Student: The target is a TY-Chap N-terminal domain-containing protein from an Acidobacteriota bacterium.

Target sequence: MKLSDAGGEIYAGLLDLMSEGGPGNFMVVSAGDIYVQFAGNPGNTHIHCESISNEYLPRKSKMSKKDIETLKSFGFVLGGDQIENFSRSYDIPTEDQARELADLTVRILKEVYGVAAAADVQIELSLE

Starting nanobody: EVQLVESGGGLVQAGGSLRLSCVASGIIIRGNPVAWYRQPPGNERDWVATILVTYTEIADSVKGRFTVSRDNAKNTLYLQMNSLEPEDTATYYCWDPLRNIWGQGTLVTVSS

Predicted complex (target, then binder):
Amino acid sequence: MKLSDAGGEIYAGLLDLMSEGGPGNFMVVSAGDIYVQFAGNPGNTHIHCESISNEYLPRKSKMSKKDIETLKSFGFVLGGDQIENFSRSYDIPTEDQARELADLTVRILKEVYGVAAAADVQIELSLE
Amino acid sequence: EVQLVESGGGLVQAGGSLRLSCVASGIIIRGNPVAWYRQPPGNERDWVATILVTYTEIADSVKGRFTVSRDNAKNTLYLQMNSLEPEDTATYYCWDPLRNIWGQGTLVTVSS
């Protein structure tokens, strides 16, 4: 589906991470080598979020220093040493907060990684 | 072509240990989401573990006995299985959810 149309499905997936499946729940939103991914657990409104770091990106897709500062301004941190991903935990107990995280995910792909609004994205949802 | 190949299975006595490997080709395993599953004889696949880059979760039934890791230099995932029980007898698979690709599996048999 197009990035510009993905917000609703990302939102629905976030709700499922908190209400269905089990402790193995995750979702990956990707465009080629670029992703934002989530882990969750039913009955828990805390969502683990990871955004792909330059360590795992091809040269053409690497974030600039400004892009990294934008990602950090959303509260993401690069864990441990430089070989880890950008991550942040969210608490999204309301539908509005889940919608805001879904919209932020689209915004990250577009503004941090430069994914075009008309580009195809894939959403993989695993509920375990 | 992307492939995942499991190895390290075999026959082991209850209380023993095994380390399974999942070697990836055609992708770079570091930074890729991966999961371990198992399929007991005559049963459906059961989730065992999920490995994201900065997040790991293990099924409650094996938590404390099984651990997961990556060796990014070797393009390999590991499943370390300790204190094995007969109920752990299964074919073990690794899975790439991004491409929906499964390995061929490695059989673990735990005898009492």

All structures and binding effects discussed here are computed predictions rather than measurements.

Numbering each chain sequentially, what does R30F+L52S do?

Tutor: It gives a large predicted loss. In the starting binder, CDR1 Arg30 forms a salt bridge with target Glu55 and rests against Tyr56, while CDR2 Leu52 touches target Gln37. The swaps remove a charge and shrink a hydrophobic side chain, but the candidate has no reliable modelled placement, and neither swap can be singled out. The start remains the current lead.

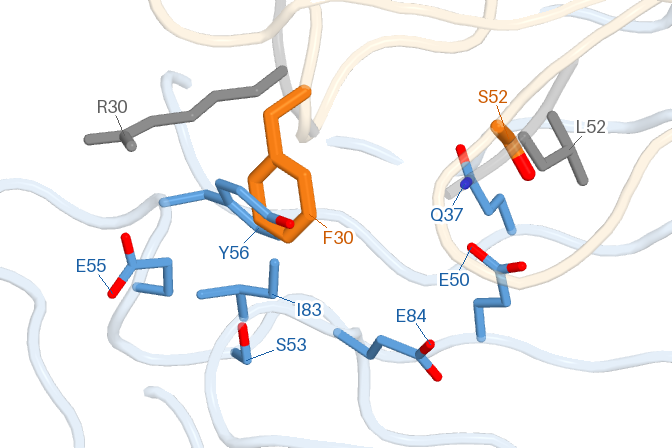
R30F+L52S overlaid on the earlier pose near target Gln37, Glu55 and Tyr56, with old side chains gray, new ones orange and target residues blue. Throughout, dashed lines are the polar contacts of just the one model drawn; a bond that most other predictions lack is treated as absent in the text.

Student: What about L52G+E57I, both in CDR2?

Tutor: Predicted affinity falls sharply, so neither is kept. Glycine removes the side chain that meets target Gln37, and isoleucine replaces the glutamate lying against target Pro23. Lost packing or a floppier loop could be responsible, but the bound arrangement is too uncertain to tell.

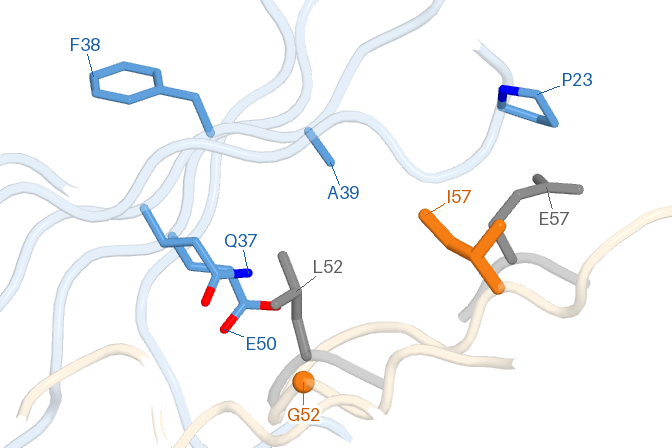
L52G+E57I with target Pro23, Gln37 and Ala39.

Student: And T54R+E57F, in the same loop?

Tutor: The predicted effect is strongly negative. Binder Thr54 hydrogen-bonds to target His48 and Glu50, which a long arginine might struggle to reproduce, while phenylalanine brings a bulky ring to the position beside target Pro23. With no dependable pose, these are only possibilities. The starting design stays.

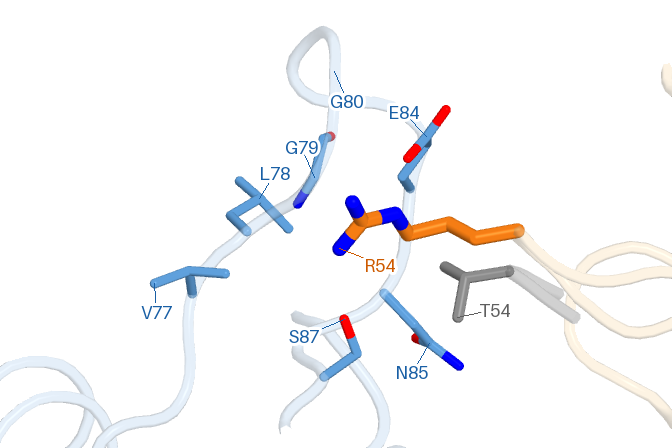
T54R overlaid on the earlier pose near target Glu84, Asn85 and Ser87.

Student: How does E57Q fare alone?

Tutor: It brings a large predicted gain and becomes the current lead. Binder Glu57 only leans on target Pro23, whereas Gln57 hydrogen-bonds to the backbone of Pro23 and Asn25 and lies against Gly24. Glutamine is about the same size, but its neutral amide can donate hydrogen bonds to backbone carbonyls, which probably suits this target loop. The gain comes despite binder Tyr55 losing a backbone bond to target Glu50, and binder Leu98 leaving target Val28.

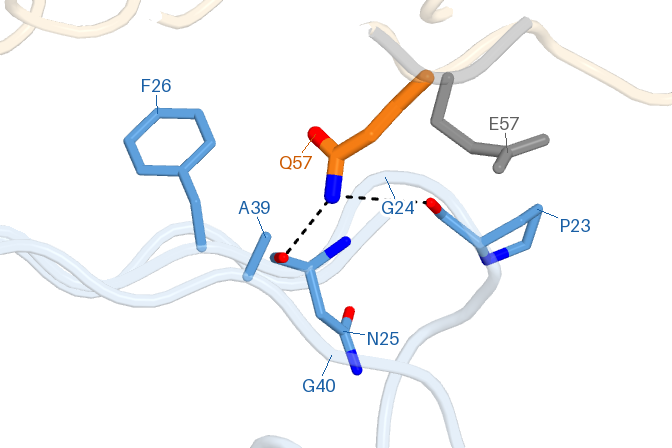
E57Q beside target Pro23, Gly24 and Asn25.

Student: With Gln57 in place, what comes of T50S+Y55H in CDR2?

Tutor: This candidate is predicted to impair binding greatly and is dropped. Binder Thr50 sits against target Phe26, which serine, a methyl group smaller, hardly reaches. Binder Tyr55 covers target Ala39 and His48, but histidine keeps only His48. The binder's Gln57 also loses its bond to target Pro23. Thinner packing on the target's strands is a plausible cause, though each swap's share is unknown.

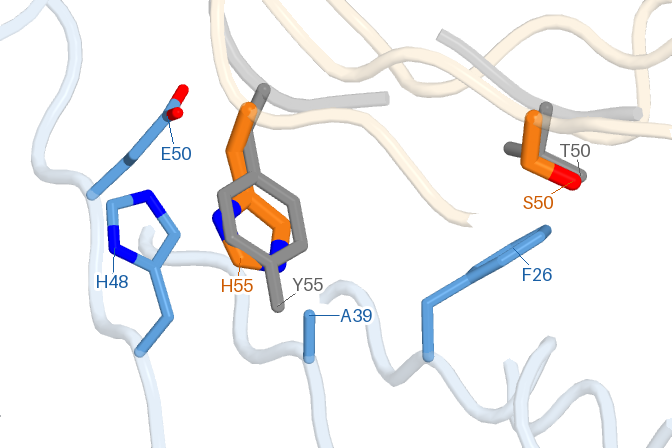
T50S+Y55H with target Phe26, Ala39 and His48.

Student: What happens with R30K+I58L?

Tutor: Predicted affinity falls, and the current lead stands. There, binder Arg30 pairs with target Asp33, makes a backbone bond to Tyr35 and touches Tyr56. Lysine retains those contacts but loses the packing against Asp33 and a hydrogen bond to the Tyr56 backbone. Binder position 58 only grazes target Pro23 either way. That hints at a role for arginine's broader hydrogen-bonding group, without isolating it.

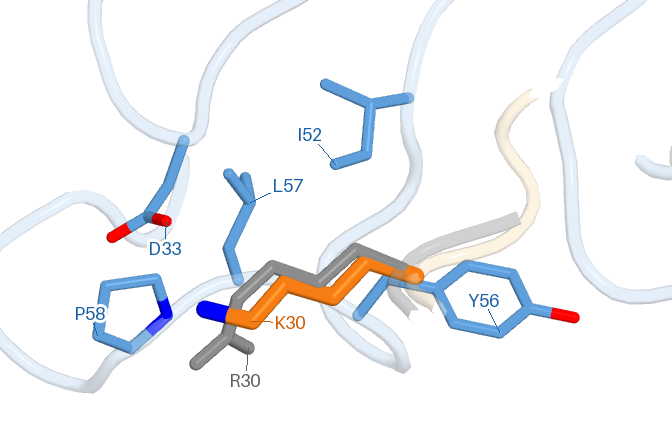
R30K near target Asp33 and Tyr56.

Student: How about G31Y+V53F, across CDR1 and CDR2?

Tutor: A large predicted loss rules it out. Binder Gly31 bonds through its backbone to target Tyr35 and Gln37, and binder Val53 nestles among target Tyr56, Glu84 and Asn85. Either site may lack room for a ring, but the candidate has no trustworthy placement that would reveal its contacts.

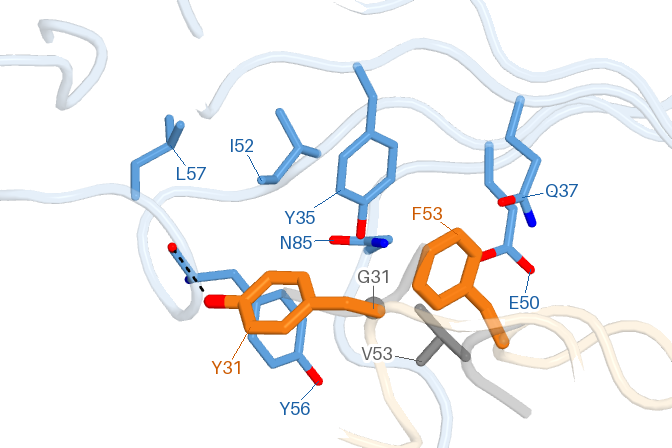
G31Y+V53F with target Tyr35, Gln37, Tyr56 and Asn85.

Student: What does L52F+P97F do?

Tutor: It is predicted to improve binding, and both swaps join the current lead. Binder Leu52 touches target Gln37 and Glu50, whereas Phe52 spreads over Phe26, Gln37 and Ala39. In CDR3, Phe97 keeps proline's contacts with target Phe26 and Glu124 and adds Val28, Leu125 and Ser126. Binder Thr54 also gains packing against target Glu50 and Ser87. The rings seem to cover the hydrophobic patch around Phe26 more fully, though the credit belongs to the pair.

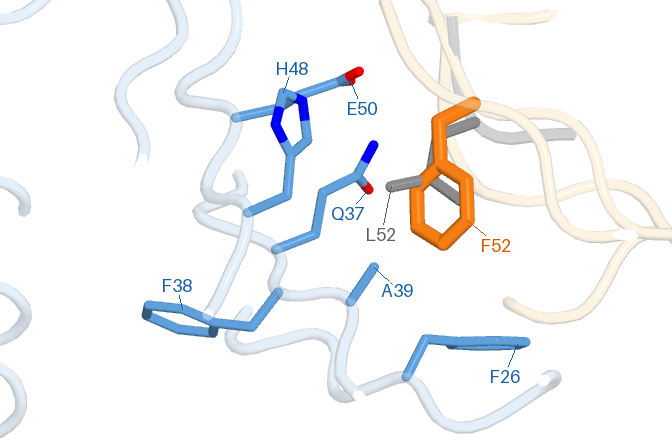
L52F with target Phe26, Gln37 and Ala39.

Student: And T54N on that background?

Tutor: Predicted affinity is essentially unchanged, so threonine stays. Asparagine preserves the backbone bond to target Glu50 and trades side-chain bonds with target His48 and Glu50 for bonds to Ser87 and the Asn85 backbone. One set of polar partners appears to compensate for the other.

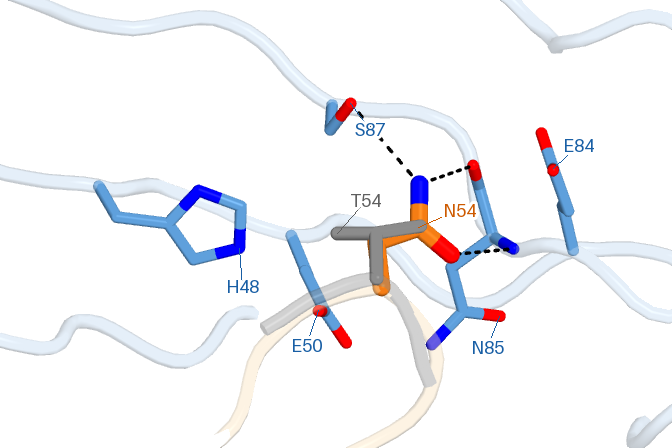
T54N among target His48, Glu50, Asn85 and Ser87.

Student: What is the effect of V53K?

Tutor: The predicted effect is strongly negative, and valine is retained. Lysine adds a hydrogen bond to target Tyr56 and still touches Tyr56 and Glu84, but gives up valine's backbone bond to Glu50 and its packing against Ile83 and Asn85. Contacts of binder Arg30 and Thr54 shift too. The new bond apparently cannot make up for a less well seated CDR2.

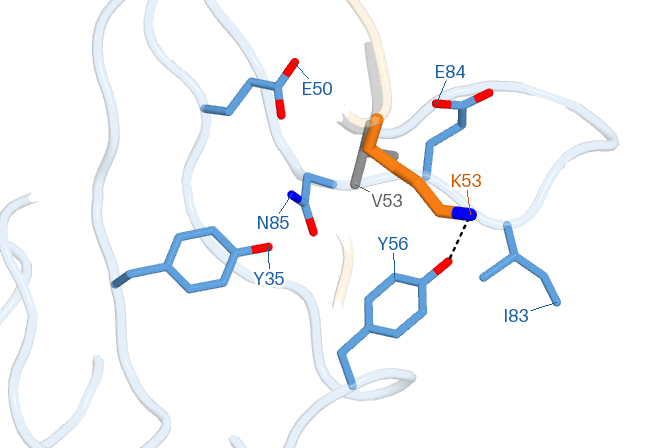
V53K with target Glu50, Tyr56, Glu84 and Asn85.

Student: What if Q57E puts the glutamate back?

Tutor: That is a predicted loss, so Gln57 stays. Glutamate returns to resting on target Pro23, without the Asn25 backbone bond or the Gly24 contact. Binder Phe52 gains some packing, while binder Thr54 loses its bond to target His48. The same preference in a different background supports the idea that this target loop favors a neutral hydrogen-bond donor.

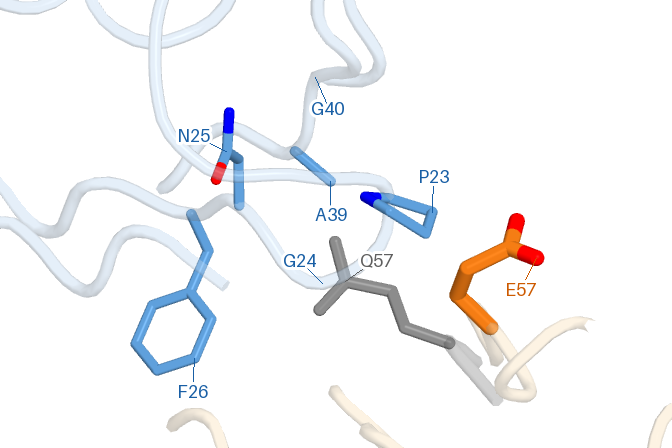
Q57E beside target Pro23, Gly24 and Asn25.

Student: How does Y55K compare with the current lead?

Tutor: Predicted affinity falls, and the swap is set aside. Both tyrosine and lysine touch target Ala39 and His48, so the contacts don't explain the difference. A flat, rigid ring may simply fit there better than a flexible, charged chain.

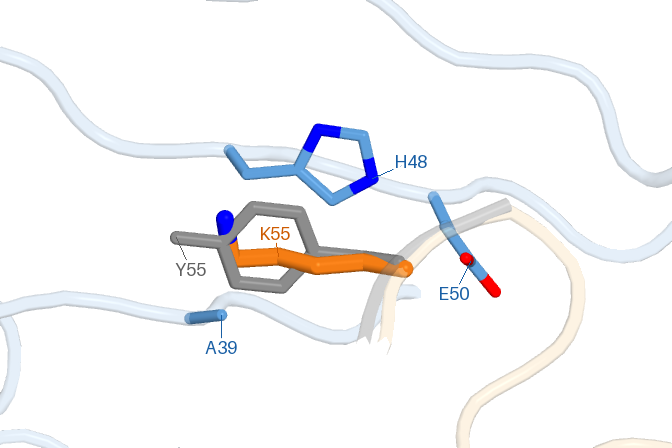
Y55K with target Ala39 and His48.

Student: What about I29Y+N32T in CDR1?

Tutor: Predicted affinity rises, making this candidate the current lead. Binder Ile29 scarcely reaches target Tyr56, but Tyr29 lies against it. Likewise, binder Asn32 only brushes target Tyr35 and Gln37, whereas Thr32 settles onto Tyr35. Elsewhere, binder Trp95 gains contact with target Phe26, while binder Arg30 loses its salt bridge to target Asp33 and binder Pro33 leaves target Gln37. Better packing on aromatic residues may outweigh those losses.

Student: For comparison, what does the candidate just before it, P33Q+F97M, do to the lead as it stands without I29Y+N32T?

Tutor: It produces a large predicted loss and is not carried forward. In that lead, CDR1 Pro33 touches target Phe26, Val28 and Gln37, of which glutamine keeps only Val28. Binder Met97 holds target Phe26 and Glu124 but loses the ring's reach to Val28, Leu125 and Ser126. Binder Arg30 also switches its salt bridge from target Asp33 to Glu55. Uncovering the hydrophobic patch is a likely cause, though either swap could dominate.

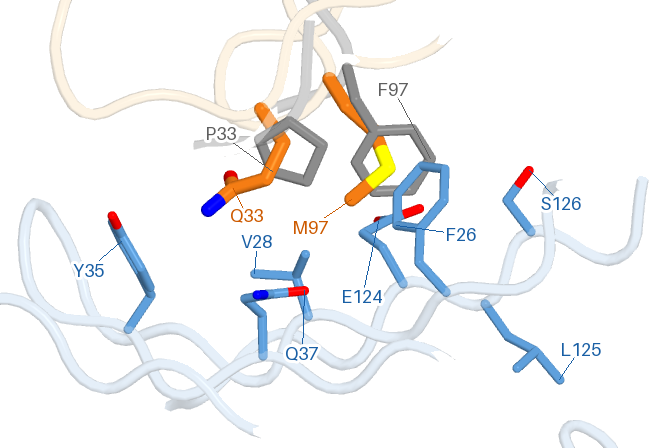
P33Q+F97M with target Phe26, Val28, Gln37 and Glu124.

Student: Returning to I29Y+N32T, which swap is responsible?

Tutor: The predicted gain can only be assigned to the pair, since the swaps arrive together and each adds contact with a target tyrosine. Both are carried forward.

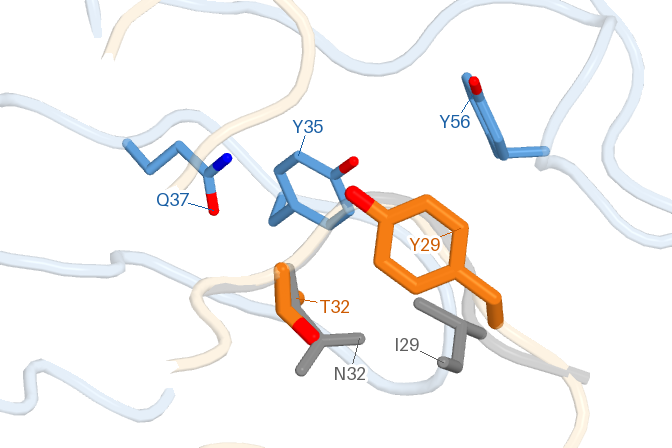
I29Y+N32T with target Tyr35, Gln37 and Tyr56.

Student: From there, what does T32G+I58Y do?

Tutor: The predicted effect is neutral, so the current lead stays. Glycine gives up most of threonine's contact with target Tyr35, and binder Tyr58, like isoleucine, hardly meets target Pro23. Binder Arg30 regains its salt bridge with target Asp33, which may compensate. Thr32 therefore looks dispensable, at least in this combination.

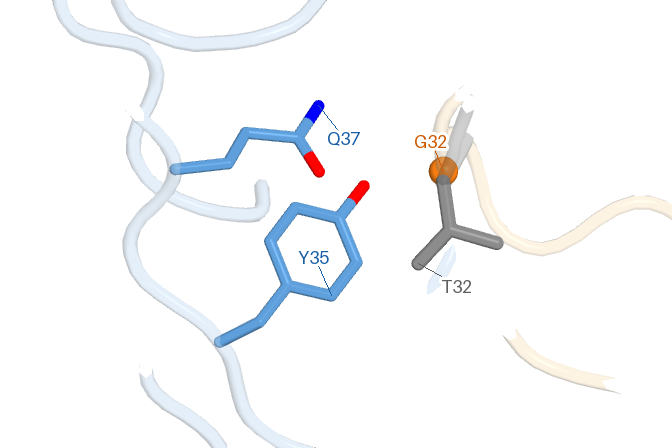
T32G near target Tyr35 and Gln37.

Student: And V53R?

Tutor: Predicted affinity holds about level, and valine stays. Arginine keeps the backbone bond to target Glu50 and the packing against Tyr56, Glu84 and Asn85, adding a hydrogen bond to Tyr56 and a salt bridge with Glu84. Those additions may be offset by the cost of ordering and desolvating a long side chain. Positive charge alone thus seems not to explain lysine's result, and keeping the Glu50 and Asn85 contacts may matter more.

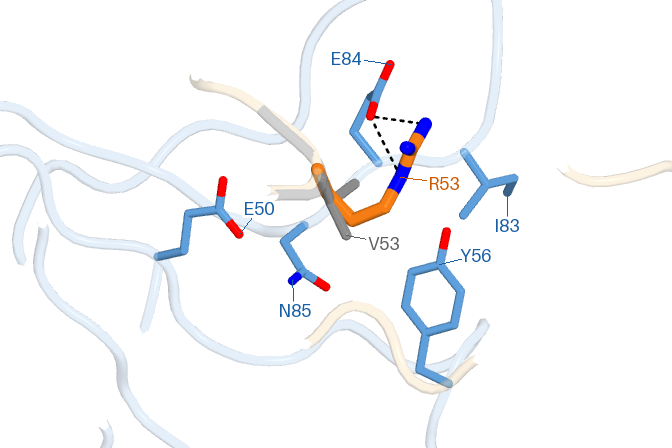
V53R with target Glu50, Tyr56, Glu84 and Asn85.

Student: Which design is best overall?

Tutor: The one carrying I29Y+N32T+L52F+E57Q+P97F, with a large predicted gain over the start and a confidently modelled interface.

Final sequence: EVQLVESGGGLVQAGGSLRLSCVASGIIYRGTPVAWYRQPPGNERDWVATIFVTYTQIADSVKGRFTVSRDNAKNTLYLQMNSLEPEDTATYYCWDFLRNIWGQGTLVTVSS

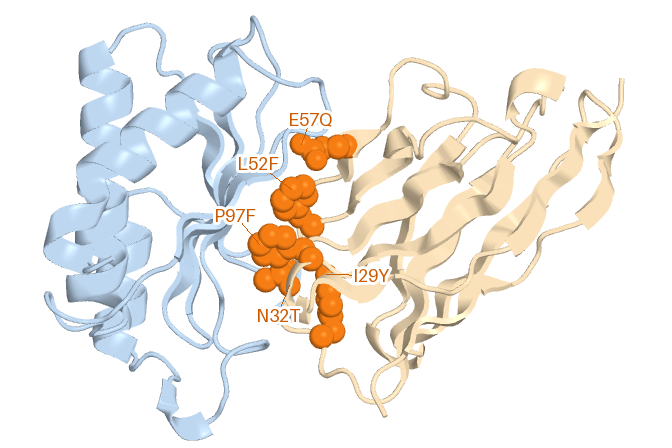
The final complex, with the target pale blue, the binder pale orange and side chains that differ from the start as orange spheres.

Student: So what does this target want from a binder?

Tutor: The predictions favor broad hydrophobic cover around target Phe26 and Val28, supplied by binder Phe52 and Phe97 alongside Pro33, Thr50 and Trp95. The clearest single preference is glutamine over glutamate at binder position 57, where the amide bonds to the backbone of target Pro23 and Asn25.

Elsewhere in CDR2, they favor a residue at 53 that preserves the backbone bond to target Glu50, as valine and arginine do, a small polar threonine or asparagine at 54, and tyrosine at 55. In CDR1, Tyr29, Arg30 and Gly31 engage target Tyr56, Tyr35 and Gln37, while binder positions 32 and 58 look more forgiving. Framework Tyr37 and Trp47 both meet target Glu128, though no swap tests them.

The predictions argue against lysine at binder position 53 or 55, and against combinations that shrink the side chains at 50, 52 or 97, replace Pro33 or Arg30, or put bulky groups at 31 and 53 or at 54 and 57.